# A nanobody against the strands and loops of a bacterial cupin

The surface this nanobody covers belongs to a bacterial cupin type-2 domain-containing protein. Part of it is β-sheet, where an exposed phenylalanine and a proline lie among charged side chains. The rest is mostly loop, including one stretch rich in aromatic residues and a short acidic one.

The target sequence is: MDPKHGNLFADVPVGAPDEIFQPLLERKGLKIERIISNGQASPPGFWYDSPQDEWVMVVSGSAGIECEGDTAPRVMRPGDWLHVPAHCRHRVAWTDGGEPTVWLAVHCDAA

The starting nanobody, a VHH of 113 residues, is: QVQLQESGGGLVQPGGSLRLSCAASGTTLKIYKMGWYRQAPGKERELVASIRYTGATSYAESVEGRFTISRDNVKNTLYLQMNSLKPEDTAMYYCRDSTFRSWGQGTQVTVSS

Here is the predicted structure of the unmutated complex.
């Protein structure tokens, strides 16, 4: 198979009505994706629950992620990452309102 | 261009079950986050459940524990399993890709004795 390459900042969509999720690599037990947010957040009362661990980093922009049990969202700036264990409920509390937020997310099977 | 078709609604007694289907046509690479929405008469349309391509799910508090969203990526089909149905679940149900702004015709669910 030929090598593949790209740039997380290439072709960043703006004005989309919801977040954009783009697979970069997928194999059994592993998914890597770019996520683009344009000010979107989780609706009130909605929490993600994933069967896989997620490691997520903000590459540009900013966001707040709330894990169940937190007293306030965790602020994520470029270079910040967070490991969300499988079934740890979490939500996107807010994303930057003035510029796109580019995320890199890695999902892998739980230990 | 992705197109979505809902099916599986019907009339059911309280406590009953139904399974809704949403058949998608077009490339699977364009369907990254899917959701089921519902609209009862005189009410606003509301999100019921969502699922990301990664398998992450979320539910409205009113249906959590009773409804299960799932997706068959090979068949490009979204499902909503509805158990322990209540009269309050009566509504027109719609599926939607997060990138689409238009709604289909939906499938009617009616829960009454």

Numbering runs sequentially along each chain and follows no antibody scheme. All structures and binding outcomes here are computational estimates, and none has been measured.

In the starting model, the binder's CDR2 reaches from target F21 and E33 on the strands to target F46 and Y48 in the aromatic loop. CDR1 rests on target F21 and P23, CDR3 meets target P17 and D18, and the framework touches target F46 and R89. Each trial makes one or two substitutions in the parent sequence, meaning the best design up to that point.

## CDR2 and CDR1 across the target face

Trial 1 makes Y53L in CDR2, where the tyrosine lies against target E26 and hydrogen bonds to it. Compared with the parent sequence, the substitution produces far looser predicted binding. The model cannot place the variant reliably, so there are no new contacts to read. Leucine has neither the ring nor the hydroxyl, and plausibly suits this polar patch poorly.

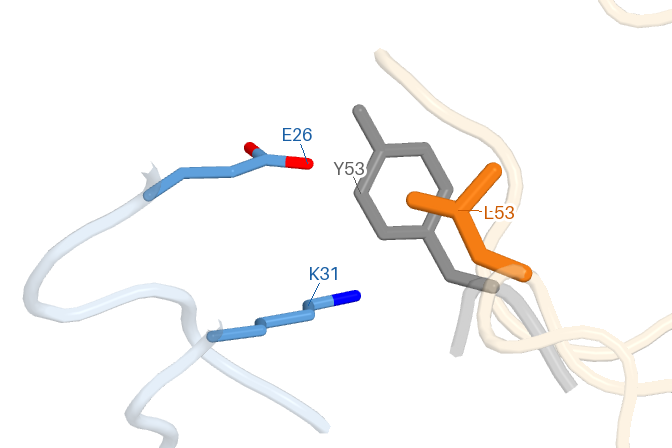
Y53L is shown near target E26 and K31, with the old side chain in gray, the new one in orange and target residues in blue. The close-ups each come from a single predicted structure, whose polar contacts are dashed; the text goes by what most predictions agree on, which may be fewer bonds.

Trial 2 combines G55R and T57N in CDR2. G55 only grazes target D49 and P51, while T57 forms a main-chain hydrogen bond with the backbone of D49. The pair is expected to weaken binding greatly, and no dependable pose emerges. Arginine may crowd a turn that needs glycine, or asparagine may hold the backbone less well than threonine, but the two effects cannot be separated.

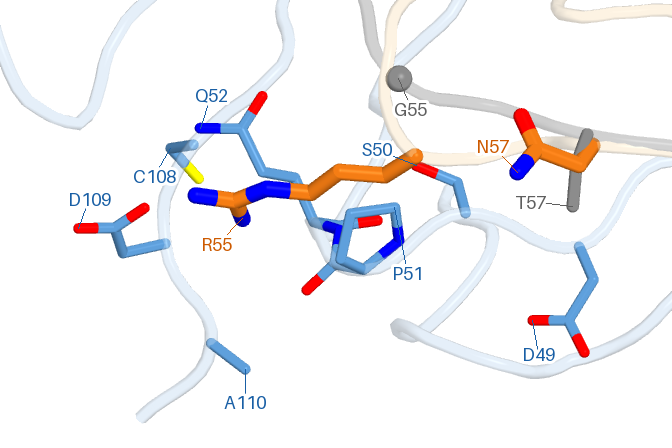
G55R and T57N are laid onto the parent's pose, near target D49, S50, P51 and Q52.

Trial 3 pairs Y32Q in CDR1 with R52L in CDR2. Y32 rests on target F21 and P23, and R52 lies across target F21 and Y48 while forming a salt bridge with E33. According to the prediction, this variant binds far better, and it becomes the parent sequence.

Q32 and L52 keep the packing of their predecessors, though the bridge to E33 goes. Binder Y53 now settles against target P23 and E33, and binder R101 gains a salt bridge with target D18. Meanwhile, binder K33 loses its hydrogen bond to target Y48, and binder S98 leaves D18. Smaller side chains may let the loops seat better, although neither substitution can take the credit alone.

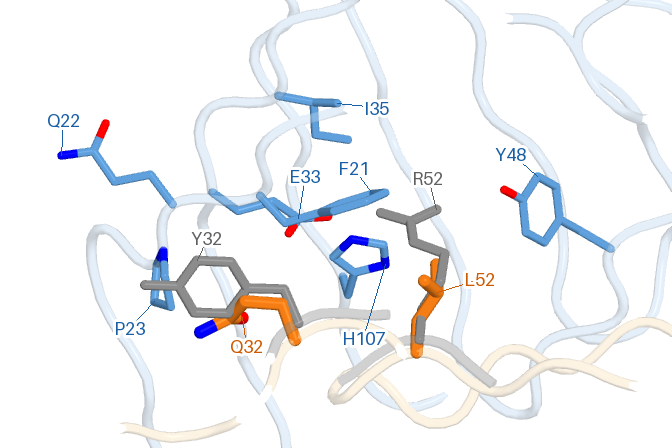
R52L and Y32Q are shown with target F21, P23, E33 and Y48.

Trial 4 makes Q32E, changing the glutamine that now sits on target F21 and P23. The variant is predicted to bind much less tightly than the parent sequence. E32 keeps F21 but loses P23, and the bridge from binder R101 to target D18 disappears. Since the shape hardly changes, charge is the likely cause: target D18, E19, E26 and E33 already make this face acidic.

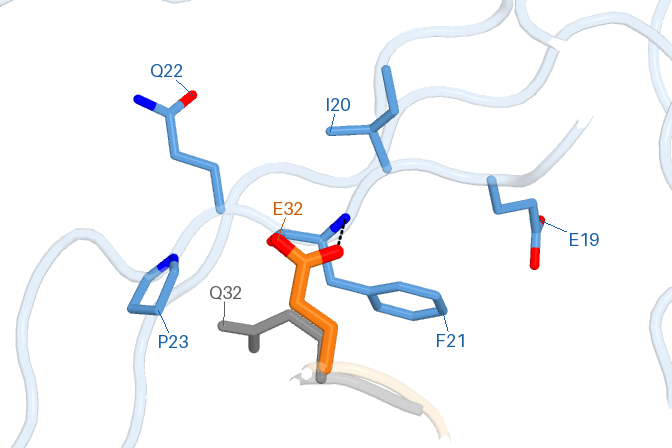
Q32E is shown beside the target stretch from E19 to P23.

## The aromatic loop and the edges of the site

Trial 5 combines Y59F in CDR2 with R96P in CDR3. Y59 brushes target G45, F46 and W47, and R96 forms a salt bridge with target D18. This variant is expected to show far weaker binding than the parent sequence, and its placement is uncertain. I suspect the proline, which removes the charge and constrains the backbone at the base of CDR3, but the lost hydroxyl is not tested separately.

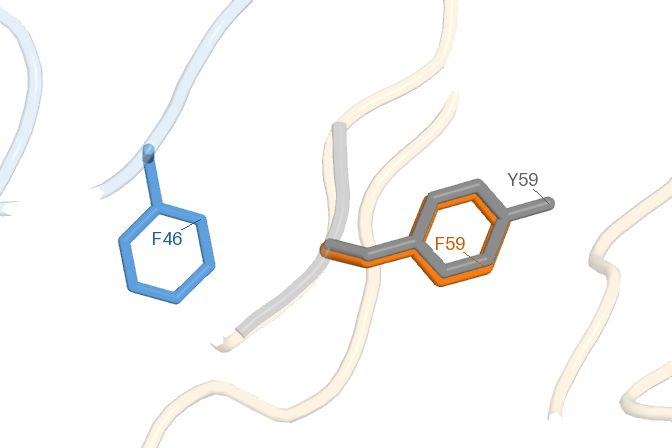
Y59F is laid onto the parent's pose beside target F46.

Trial 6 makes Y59W and R101D. The tyrosine only skims the aromatic loop, whereas R101 in CDR3 leans on target P17 and pairs with D18. Next to the parent sequence, the variant is modelled as binding worse.

W59 does find contacts, on target D49 and R89, but D101 makes no lasting ones. Binder K33 and S98 now engage target D18, and binder S58 hydrogen bonds to the backbone of target W47. These gains apparently do not make up for replacing an arginine with an acid beside an acidic loop, though the tryptophan could carry its own cost.

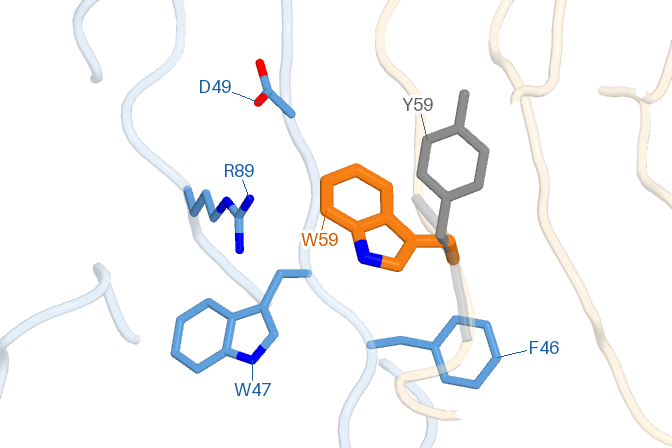
Y59W is shown with target F46, W47, D49 and R89.

Trial 7 makes S58R in CDR2, where the serine sits against target F46. Relative to the parent sequence, this substitution produces much looser computed binding. The variant has no trustworthy pose. A long side chain ending in a bulky charged group is probably hard to accommodate against this aromatic loop.

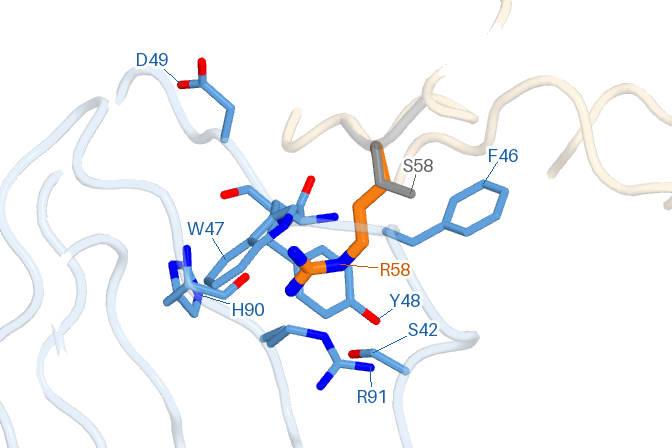
S58R is laid onto the parent's pose among target S42, F46, W47, Y48 and R91.

Trial 8 combines T57I with F100Y. T57 pairs its main chain with target D49 and also makes a further hydrogen bond to that residue's backbone, while F100 in CDR3 has no persistent target contact. The substitutions are expected to weaken binding sharply.

I57 retains only the main-chain pairing, Y100 stays unengaged, and binder R101 loses its bridge to target D18. Isoleucine keeps threonine's branching but lacks its hydroxyl, which suggests that the hydroxyl matters. Y100 may also disturb its neighbour R101.

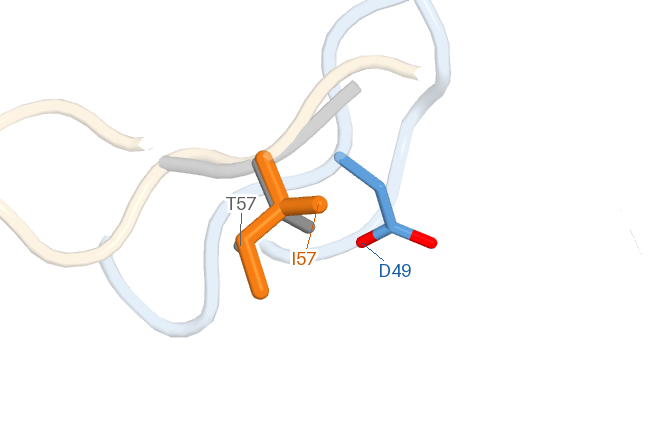
T57I is shown next to target D49.

Trial 9 makes K30Y and T57L. K30 in CDR1 forms a salt bridge with target E26, and T57 holds the backbone of target D49. The prediction has this variant binding far worse than the parent sequence, with no well-defined pose. Each substitution removes a polar group that has a partner on the target, so either could be responsible.

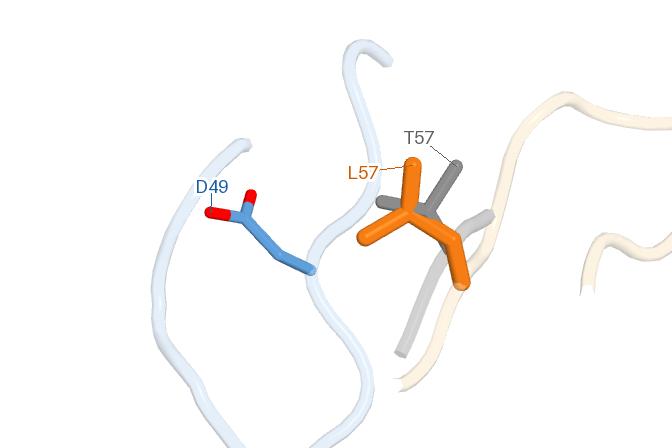
T57L is laid onto the parent's pose beside target D49.

Trial 10 pairs L52W with Y59E. L52 lies on target F21 and Y48, and Y59 is at the fringe of the aromatic loop. In the model, the variant binds much less tightly than the parent sequence. The nanobody adopts a different pose, with W52 on target P43 and F46, and E59 just reaching P17. Tryptophan may be too large for the original site, and another acid may be unwelcome on this face.

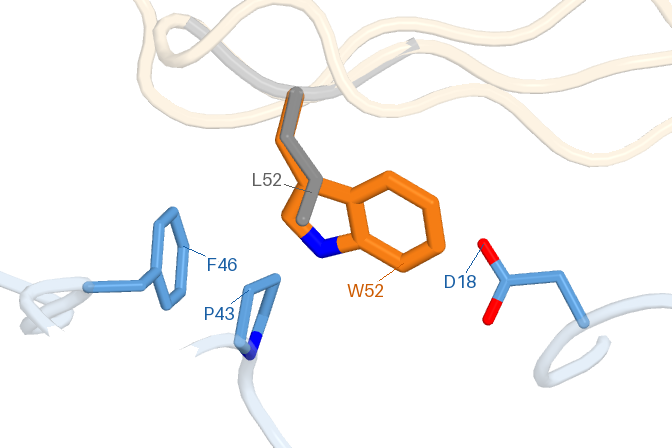
L52W is shown with the old binder laid onto the new pose, near target D18, P43 and F46.

Trial 11 makes S58M, replacing the serine that touches target F46. The variant is expected to show stronger binding than the parent sequence, and the substitution is carried forward. M58 spreads over target S42, F46, W47 and Y48. Because this is a single substitution, the gain belongs to it. Methionine is flexible and, unlike arginine, uncharged, so it probably fills space along the aromatic loop that serine leaves empty.

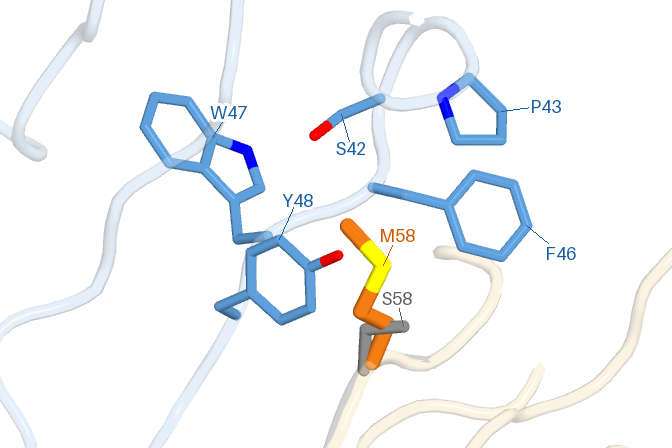
S58M is shown against target S42, P43, F46, W47 and Y48.

## The flank of CDR1 and the centre of CDR2

Trial 12 makes L29E in CDR1, at a leucine with no stable contact to the target. Next to the parent sequence, the variant is predicted to bind about equally well, and it is not kept. E29 does not engage the target either. Set against Q32E, this suggests that the cost of an acid depends on whether it faces the interface.

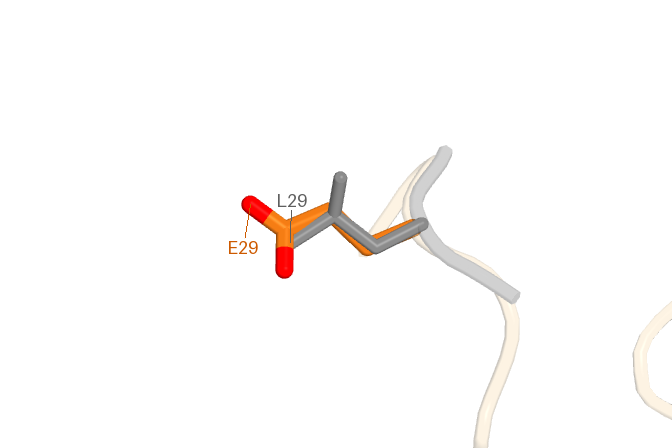
L29E is shown with no target residue close enough to be drawn.

Trial 13 combines L52A and T57I, changing the leucine on target F21 and Y48 and the threonine bonded to target D49. Together they produce far looser predicted binding than the parent sequence, and the model settles on no convincing pose. Alanine probably leaves the aromatic rings uncovered, while isoleucine again removes the hydroxyl. Every variant lacking T57 has fared badly, but each also carries a second substitution.

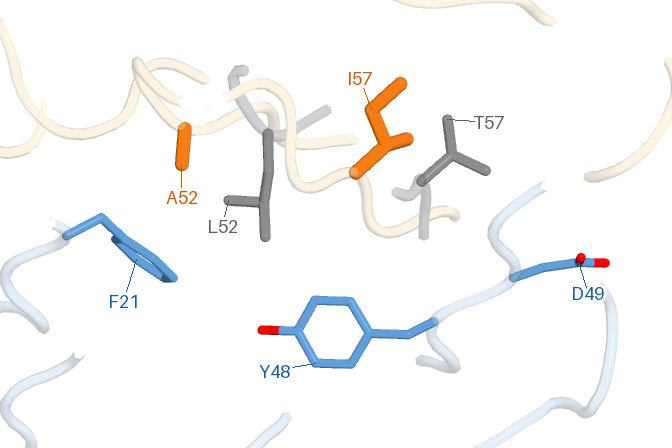
T57I and L52A are shown with target F21, Y48 and D49.

Trial 14 makes I31L and L52K. I31 in CDR1 has no regular target contact, and L52 covers target F21 and Y48. The pair is expected to improve binding, and both substitutions enter the parent sequence.

K52 keeps the aromatic packing and adds a salt bridge with target E33, while L31 remains out of contact. Binder K33 now lies on target F21 and hydrogen bonds to Y48, and binder R101 presses against target D18. Lysine seems to offer a hydrocarbon stem for the rings and a charged tip for the acid. Still, the starting arginine also reaches E33, so that bridge alone is an incomplete explanation, and I31L may help indirectly.

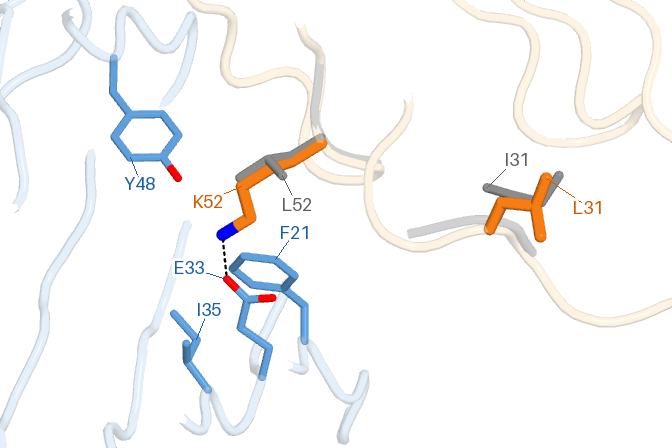
L52K and I31L are shown with target F21, E33, I35 and Y48.

Trial 15 pairs K52L with T54I. K52 contacts target F21, Y48 and E33, and T54 rests against target K31 and H107. According to the prediction, the variant binds about as well as the parent sequence, which stays unchanged.

L52 and I54 keep the same packing partners. The salt bridge to E33 is lost, along with binder K33's hydrogen bond to target Y48 and binder R101's packing on target D18, which binder S98 now touches. Either isoleucine compensates for these losses, or lysine has little advantage over leucine.

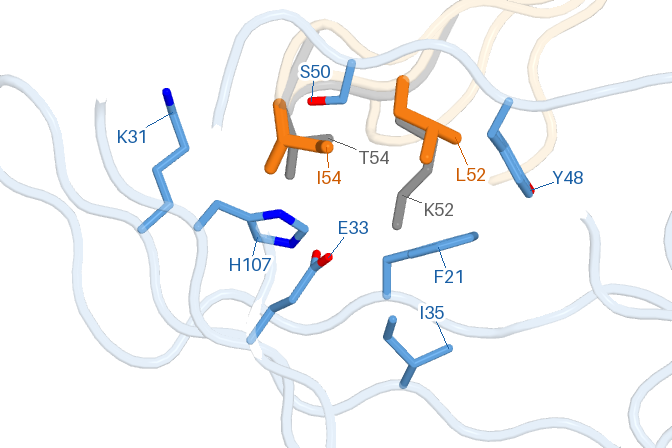
T54I and K52L are shown with target F21, K31, E33, Y48 and H107.

Trial 16 combines Y53L and M58I. Y53 lies on target P23 and E33 and hydrogen bonds to the latter, while M58 stretches along the aromatic loop. The variant is computed to bind far less tightly than the parent sequence, and it cannot be positioned with confidence. Y53L alone is very damaging in trial 1 and may suffice here. The shorter, branched isoleucine may also lack methionine's reach.

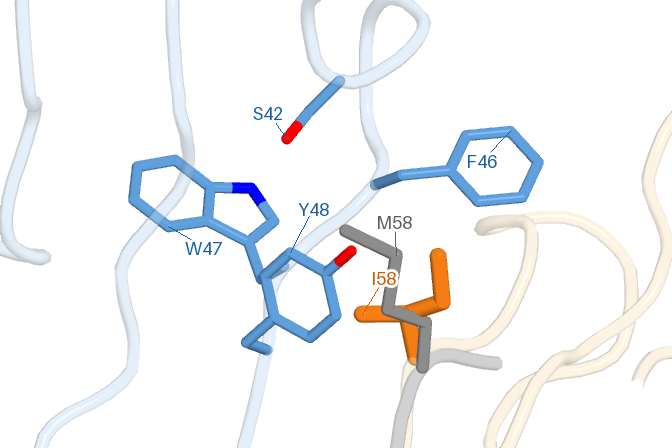
M58I is shown with target S42, F46, W47 and Y48.

## The interface as a whole

The best design is the one from trial 14. It carries I31L, Y32Q, R52K and S58M, has a confidently modelled interface, and is predicted to bind far better than the starting nanobody.

Its sequence is: QVQLQESGGGLVQPGGSLRLSCAASGTTLKLQKMGWYRQAPGKERELVASIKYTGATMYAESVEGRFTISRDNVKNTLYLQMNSLKPEDTAMYYCRDSTFRSWGQGTQVTVSS

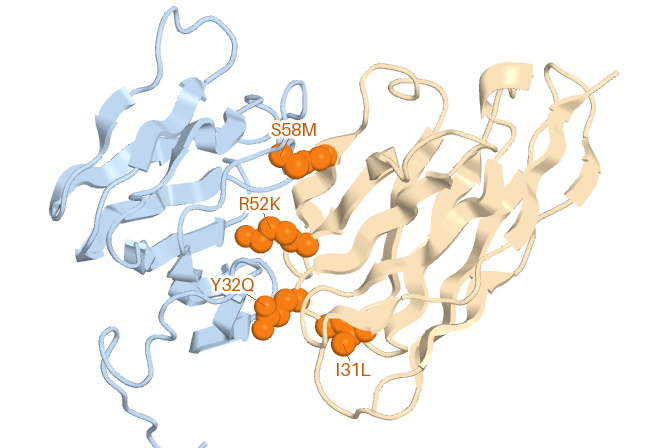
The whole final complex is shown with the target in pale blue, the binder in pale orange and the side chains that differ from the start as orange spheres.

The predictions favor a binder whose CDR2 carries the interface. Position 52 suits an aliphatic stretch, lysine or leucine, over target F21 and Y48, and position 53 suits tyrosine against target P23 and E33. Threonine at 57 holds the backbone of target D49, and methionine at 58 covers the aromatic loop, with framework L47 and A60 also on target F46.

Around that centre, they favor neutral glutamine over glutamate at binder position 32, and basic residues facing the target's acids: binder K30 at E26, and binder R96 and R101 at D18. The clearest things to avoid in the binder are leucine at 53, glutamate at 32 and arginine at 58. On the less direct evidence of paired substitutions, the predictions also disfavor a very small or very bulky residue at 52, losing the hydroxyl at 57, and removing those peripheral positive charges.